The target was a bacterial anti-sigma factor antagonist, with this sequence: MMEHTLEFEERQEGTVTVLMLKGSLDAATAPNLKRHSDVLSNASKSQLVVDLGGLTLIDSSGVGALVGLGKRVRSANGDLRFARPNGQPAEIFKLLRLDRAFEVFDTLDDAVKKFSARG

The binder was a nanobody of 121 residues, which started as: QVQLVESGGGSVQAGGSLRLSCAASGYTNSGSPIAWFRQAPGKGDERVAVILPGVGLENYADSVKGRFTISQDNAKNTVYLQMNSLKPEDTALYYCASGKNFLYRSDYKNWGQGTQVTVSS

Predicted structure:
Amino acid sequence: MMEHTLEFEERQEGTVTVLMLKGSLDAATAPNLKRHSDVLSNASKSQLVVDLGGLTLIDSSGVGALVGLGKRVRSANGDLRFARPNGQPAEIFKLLRLDRAFEVFDTLDDAVKKFSARG
Amino acid sequence: QVQLVESGGGSVQAGGSLRLSCAASGYTNSGSPIAWFRQAPGKGDERVAVILPGVGLENYADSVKGRFTISQDNAKNTVYLQMNSLKPEDTALYYCASGKNFLYRSDYKNWGQGTQVTVSS
């Protein structure tokens, strides 16, 4: 059986924090994302992009983790956006109409640029 | 082991309503996805609705959107499918399914036996 792994990397793009996900976001790995997100500063949550470009799989626990992150960010008066869903995760986003709850971008540059354009 | 039991099927005139129930036992995670599928005679099955209860998200097949509503009562470990404005083409065996994921039919690992819905014109 393949191991369920989730790697993530945080970068700054000006005032925008980008959290890049790689691997699988599921019941086994969702707690790792929650632990990381629990220690995000309010400054990091102010303008946050979650980049899904490296994500190959998401299940219901993973969706819960992303929605929960979004709620925590908004409770801190921040804004969370998603970039580059593809493959299975994109189909999940489409099925659940997550674009009605969050802004979702095809490219990372657009996700970051929109924050900068509005300030 | 999750076990799913459907009820509430029956015969109804076109334009009528029915409410199906999917009772789950052995269910230890209230956030697990539950879906309703239907199979009409001579056709493959169709997922008509899915709910992620812990997340508060649901979606519907285009064929039933606006007429069917999926909901859950976590205290009773039961998922409901309210079917309004029923049409003869809604005639099918309706069954519920659950799994850790929910995009593909193969993601559903637990299936009920089904309850028949017959809509006459």

We number both chains sequentially, without an antibody scheme. The site took in helical target residues around S60 to V67 and Q88 to L98, plus the loop residues L57, D59 and R97. All structures here were modelled, so every effect on binding is a prediction, never a measurement.

At the start, the binder's F102 and L103, in CDR3, lay against the target's I92 and its neighbours. From CDR2, binder L52, V55 and L57 covered the target's V63, V67, L96 and L98 between them. Each mutant was compared with the parent, meaning the best design up to that point.

We begin in CDR3 with N101R, which improved predicted binding. The asparagine had hydrogen-bonded to the backbone of target I58 and rested on D59. Arginine gave that up to lie against target L57, while binder V50 came into contact with target L95. The long hydrocarbon stem of arginine may have suited a leucine surface. This mutant became the parent.

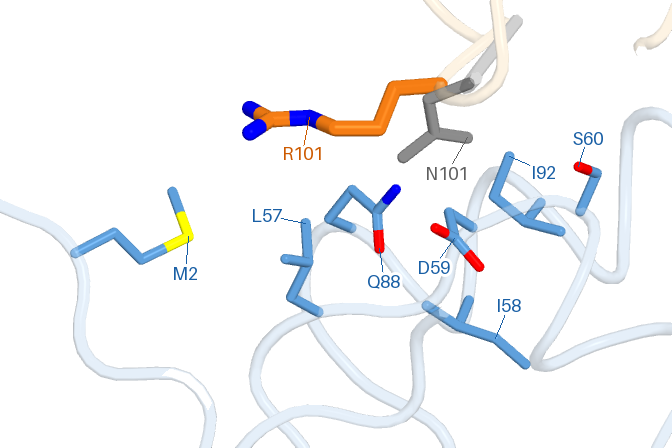
N101R near target L57, I58 and D59, with the old side chain gray, the new one orange and target residues blue. The close-ups each come from a single predicted structure, whose polar contacts are dashed; the discussion ignores those that don't recur across predictions.

G31N, in CDR1, left predicted binding essentially unchanged. Glycine had only grazed target S60, and the asparagine formed a hydrogen bond to it through its backbone. That bond evidently added little, and the parent stayed.

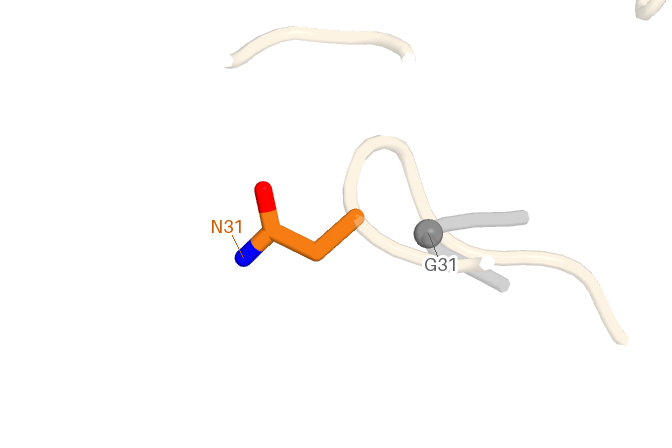
G31N, with no target residue near enough to be drawn.

With P33A and K100D together, the modelled interface improved. In CDR1, alanine mostly withdrew from target S60, where proline had rested, and binder G31 gained a backbone hydrogen bond to that serine. In CDR3, aspartate kept the lysine's backbone bonding to S60, but put a negative charge near the target's D59. That would ordinarily be a cost, so the gain had no obvious explanation and could not be assigned to either swap. Both were carried into the new parent.

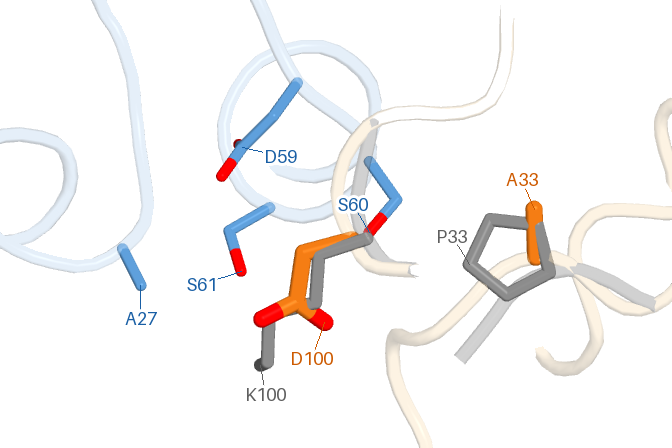
K100D and P33A, with target A27, D59, S60 and S61.

The CDR1 pair G31N and S32Y made no real difference to predicted binding. Asparagine kept the backbone bond to target S60 and added contact with S61. Tyrosine, like the serine before it, only brushed S60, so its ring found little to cover.

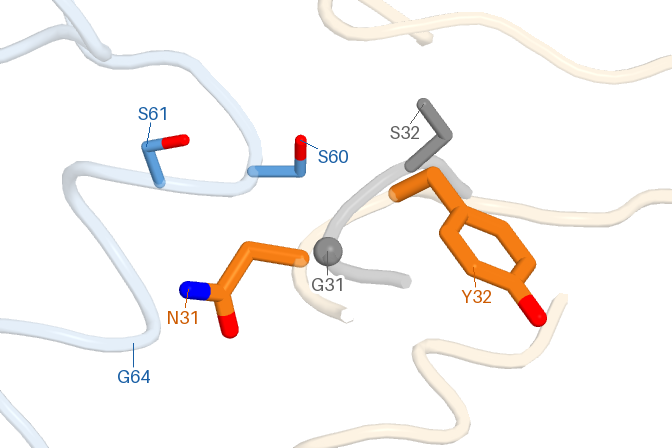
G31N and S32Y, with target S60, S61 and G64.

G31N alone, now on this parent, again left predicted binding where it was. The bond to target S60 needed no side chain, and the extra touch on S61 seemed to count for little.

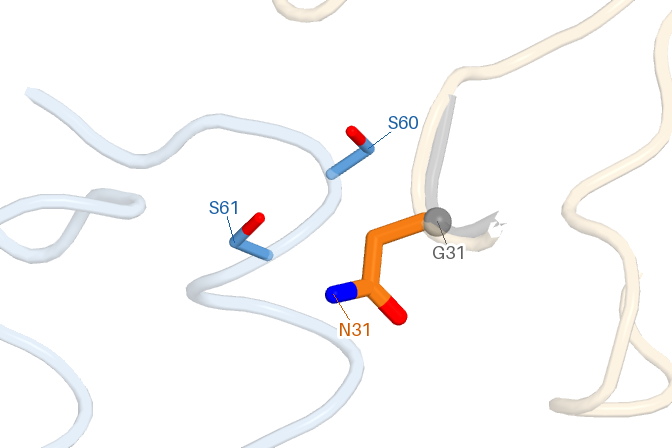
G31N beside target S60 and S61.

When G31K was combined with L103K, predicted binding was reduced. Lysine at 31 kept the bond to target S60 and reached S61, much as asparagine had. At 103, leucine had lain against target E91 and I92, whereas lysine kept only E91, and binder V50 lost target L95. The loss of nonpolar cover on I92 was the likelier cause, though the swaps were not separated.

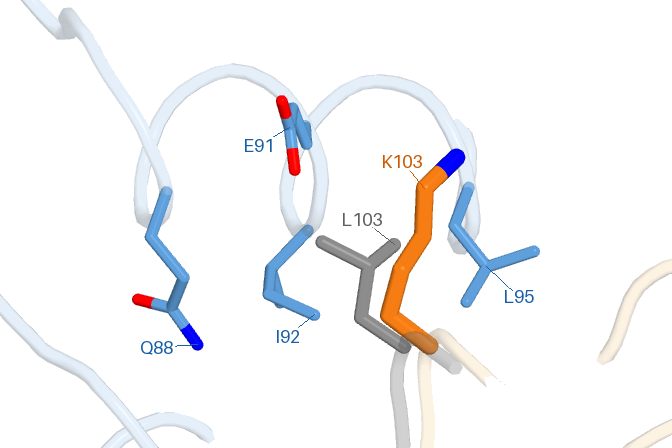
L103K, with target Q88, E91, I92 and L95.

S32Y by itself left the modelled interface about as good as before. Where serine had grazed target S60, tyrosine made a backbone hydrogen bond to it, but the ring gained no packing partner.

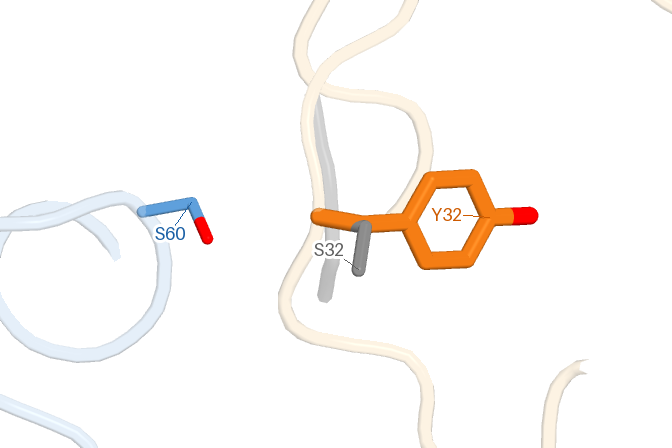
S32Y beside target S60.

For F102Y, predicted binding was sharply reduced. Tyrosine touched the same target residues as phenylalanine: S60, I92, L95 and L96. Elsewhere, binder K65 came near the like-charged target R100, while binder D100 moved away from target D59. The contacts did not readily account for so large a drop. Plausibly, this mostly nonpolar pocket had neither room nor a good partner for a hydroxyl.

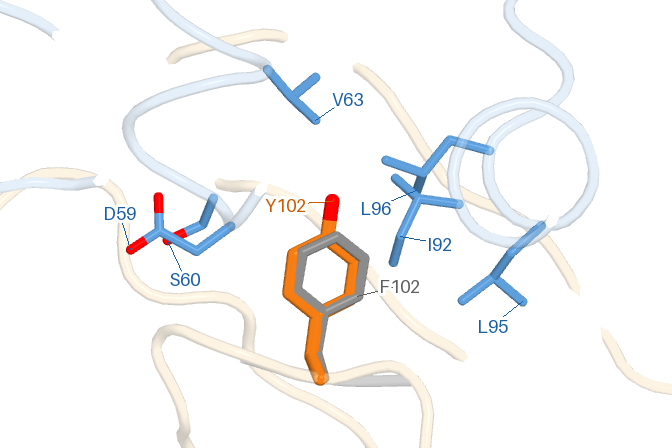
F102Y among target S60, V63, I92, L95 and L96.

Pairing G31N with K109D left predicted binding unchanged. Asparagine again held target S60 by its backbone and touched S61. Position 109, in CDR3, had no lasting contact with the target as either residue, which probably explains why reversing its charge went unnoticed.

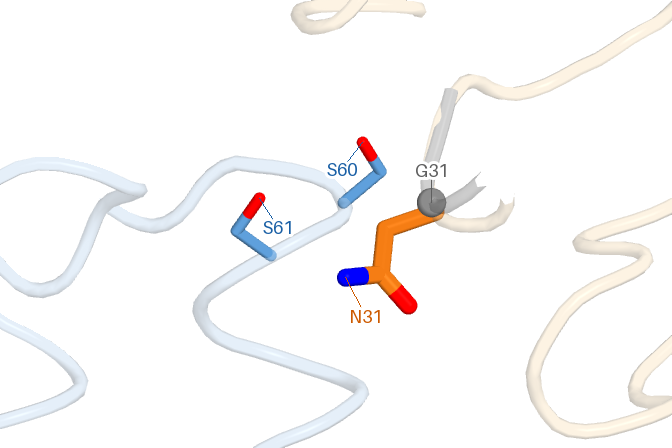
G31N from the G31N and K109D mutant, with target S60 and S61.

With L103I, the modelled interface deteriorated. Isoleucine retained the leucine's contacts with target E91 and I92 and added Q88, and binder Y104 gained a hydrogen bond to E91. So a broader set of contacts did not make a better design. Perhaps branching next to the backbone fitted less comfortably than leucine's shape.

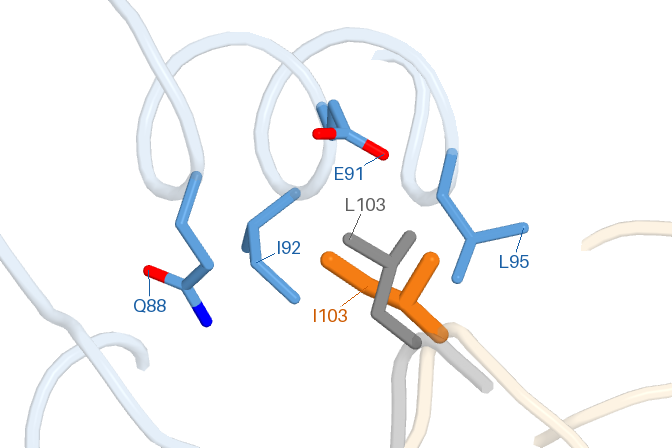
L103I, with target Q88, E91, I92 and L95.

F102N greatly reduced predicted binding, and the model could no longer place the nanobody with confidence. We therefore had no new contacts to read. A small polar amide was presumably a poor substitute for the ring against target I92, L95 and L96.

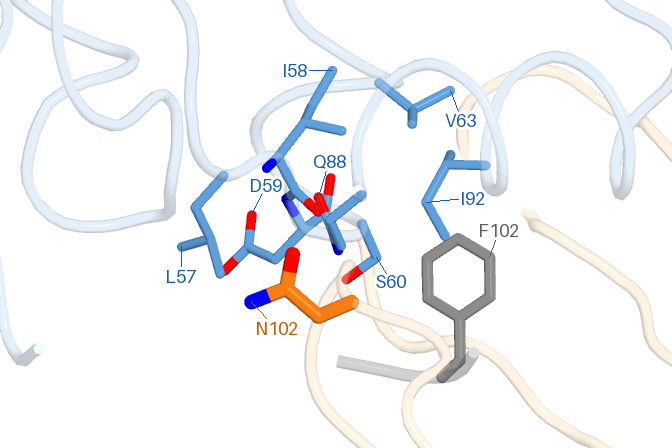
F102N laid onto the parent's pose, near target D59, S60, V63 and I92.

The modelled interface deteriorated severely under F102M with L103H, and the binder shifted on the target. Methionine kept target S60, I92 and L96 but lost L95. Histidine kept E91 but lost I92. Both swaps thinned the cover over nonpolar residues, and either could have driven the result.

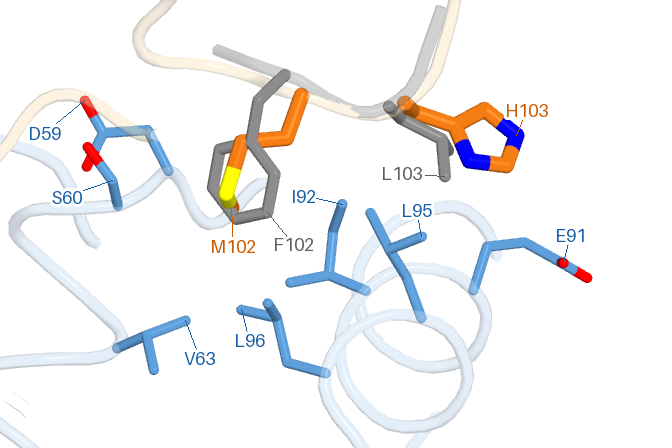
F102M and L103H, with target S60, E91, I92, L95 and L96.

S32Y with F102P also brought a large reduction in predicted binding. Proline retained only target L95, which binder L103 now touched too, and the tyrosine skimmed Q88 and I92 instead of S60. Binder G31 lost its bond to S60, R101 left target L57, and D100 drew away from target D59. Since S32Y alone had been neutral, the proline was the likely cause, removing the ring and constraining the loop.

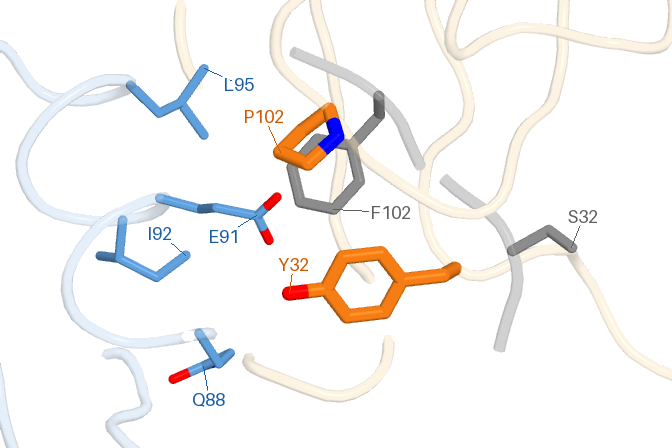
F102P and S32Y, with the parent laid onto the new pose, near target Q88, E91, I92 and L95.

In CDR2, L52V with L57I reduced predicted binding. The shorter valine lost target S60 and V63, and the isoleucine lost target L98. Both still touched L96, and binder N59 gained contact with target L95. The side chains remained nonpolar, which suggests that reach and shape mattered, although we cannot divide the loss between them.

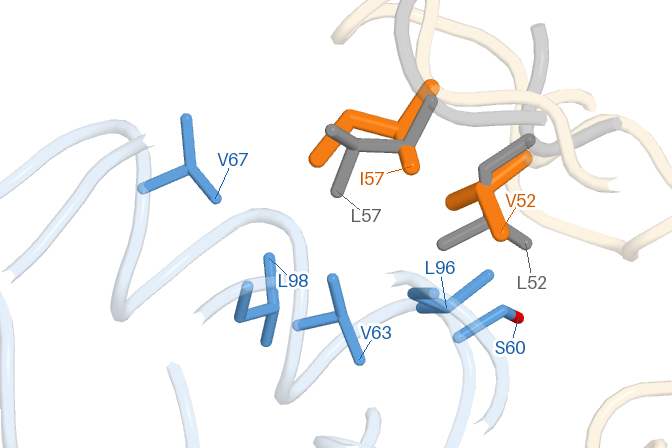
L52V and L57I, with target S60, V63, V67, L96 and L98.

After D100L, predicted binding was much the same. Leucine preserved the backbone bonding to target S60 and removed the like charge beside target D59, while binder N59 settled against target L95. Apparently that repulsion had cost little.

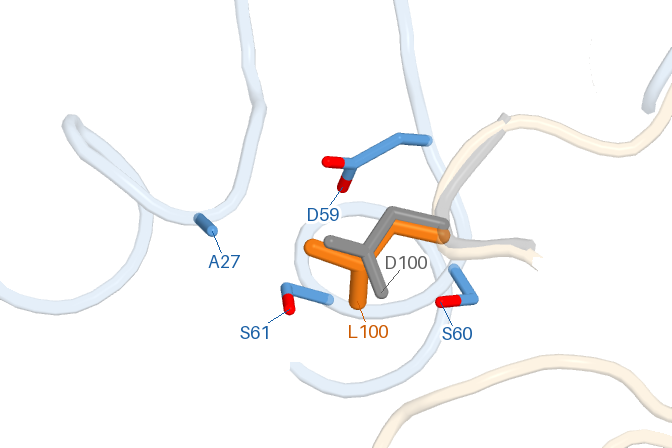
D100L, with target A27, D59, S60 and S61.

Predicted binding was reduced by G31T with F102V. Threonine kept the bond to target S60 and both touched and hydrogen-bonded to S61. Valine held only L95 of the phenylalanine's partners. Around it, binder V50 reached target L96, N59 reached R97 and L103 reached L95, while L52 lost L96. These new contacts seemingly could not replace the ring, though the valine was not tested alone.

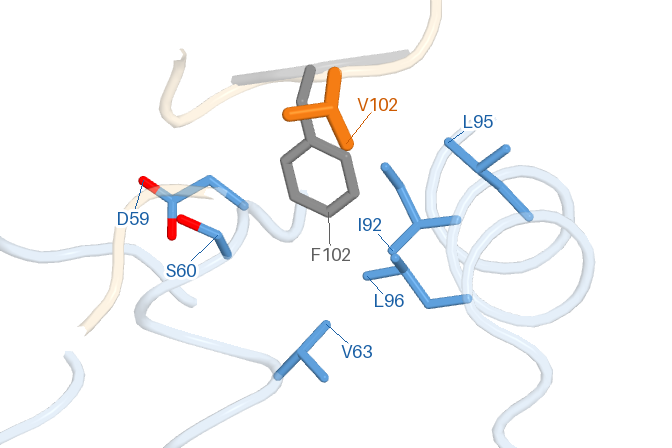
F102V, with target S60, V63, I92, L95 and L96.

G99R, in CDR3, reduced predicted binding drastically and left no reliable binding orientation. The glycine had made only glancing contact with target S60. We might infer that a bulky side chain had no room there, or that the loop needed glycine's backbone freedom.

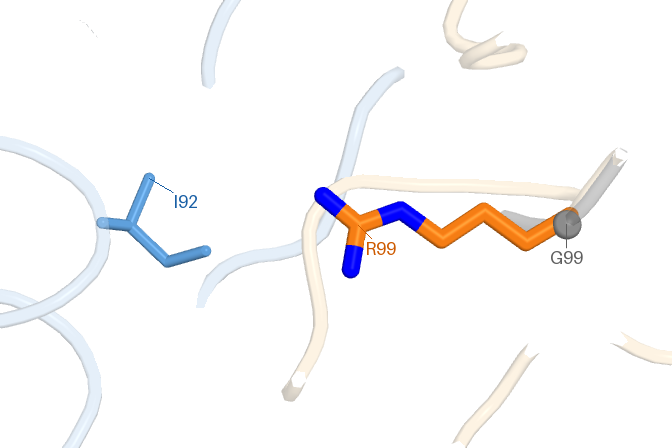
G99R laid onto the parent's pose, near target I92.

D100N left predicted binding effectively unchanged. The amide removed the charge next to target D59 and kept the backbone bonding to S60. With aspartate, leucine and asparagine performing alike, this position appeared to work mainly through its backbone.

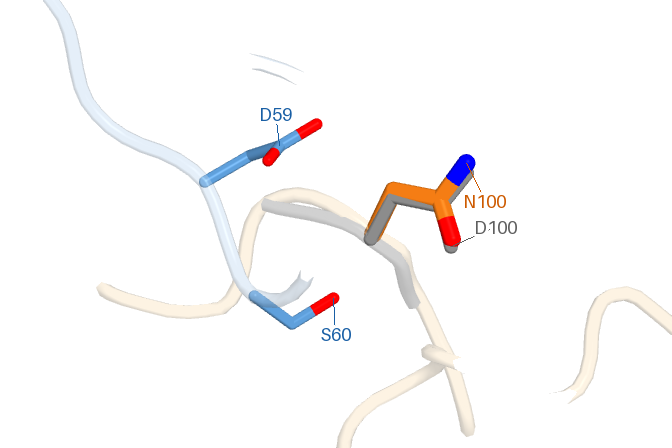
D100N, with target D59 and S60.

The best design overall thus carried P33A, K100D and N101R. Its predicted binding was greatly improved over the start, and its interface was modelled with confidence. Its sequence was: QVQLVESGGGSVQAGGSLRLSCAASGYTNSGSAIAWFRQAPGKGDERVAVILPGVGLENYADSVKGRFTISQDNAKNTVYLQMNSLKPEDTALYYCASGDRFLYRSDYKNWGQGTQVTVSS

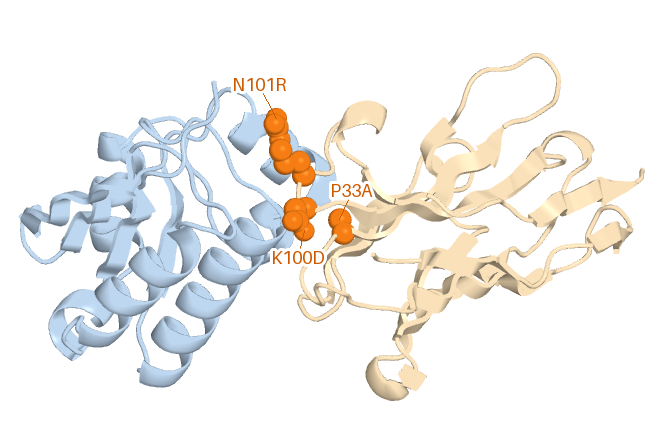
The final complex, with the target pale blue, the binder pale orange and the side chains changed from the start as orange spheres.

So what did this target want? Above all, the predictions favored nonpolar side chains of the right shape. Phenylalanine at binder 102 covered target I92, L95 and L96 beside S60, and every mutant that replaced it fared worse, even with tyrosine. Leucine was favored at 103, against target E91 and I92, as was the leucine pair at 52 and 57, spanning target V63, L96 and L98. Binder R47, V50, V55 and N59 completed that surface, but were never varied.

Along the polar edge, the predictions favored arginine over asparagine at binder 101, lying on target L57. Target S60 was held by the backbones of binder 31 and 100, where several side chains served equally well, while alanine at 33 was supported only together with K100D. The things to avoid, by these predictions, were bulk in place of G99, polar or smaller residues at 102, and polar, shorter or differently branched substitutes for the interface leucines.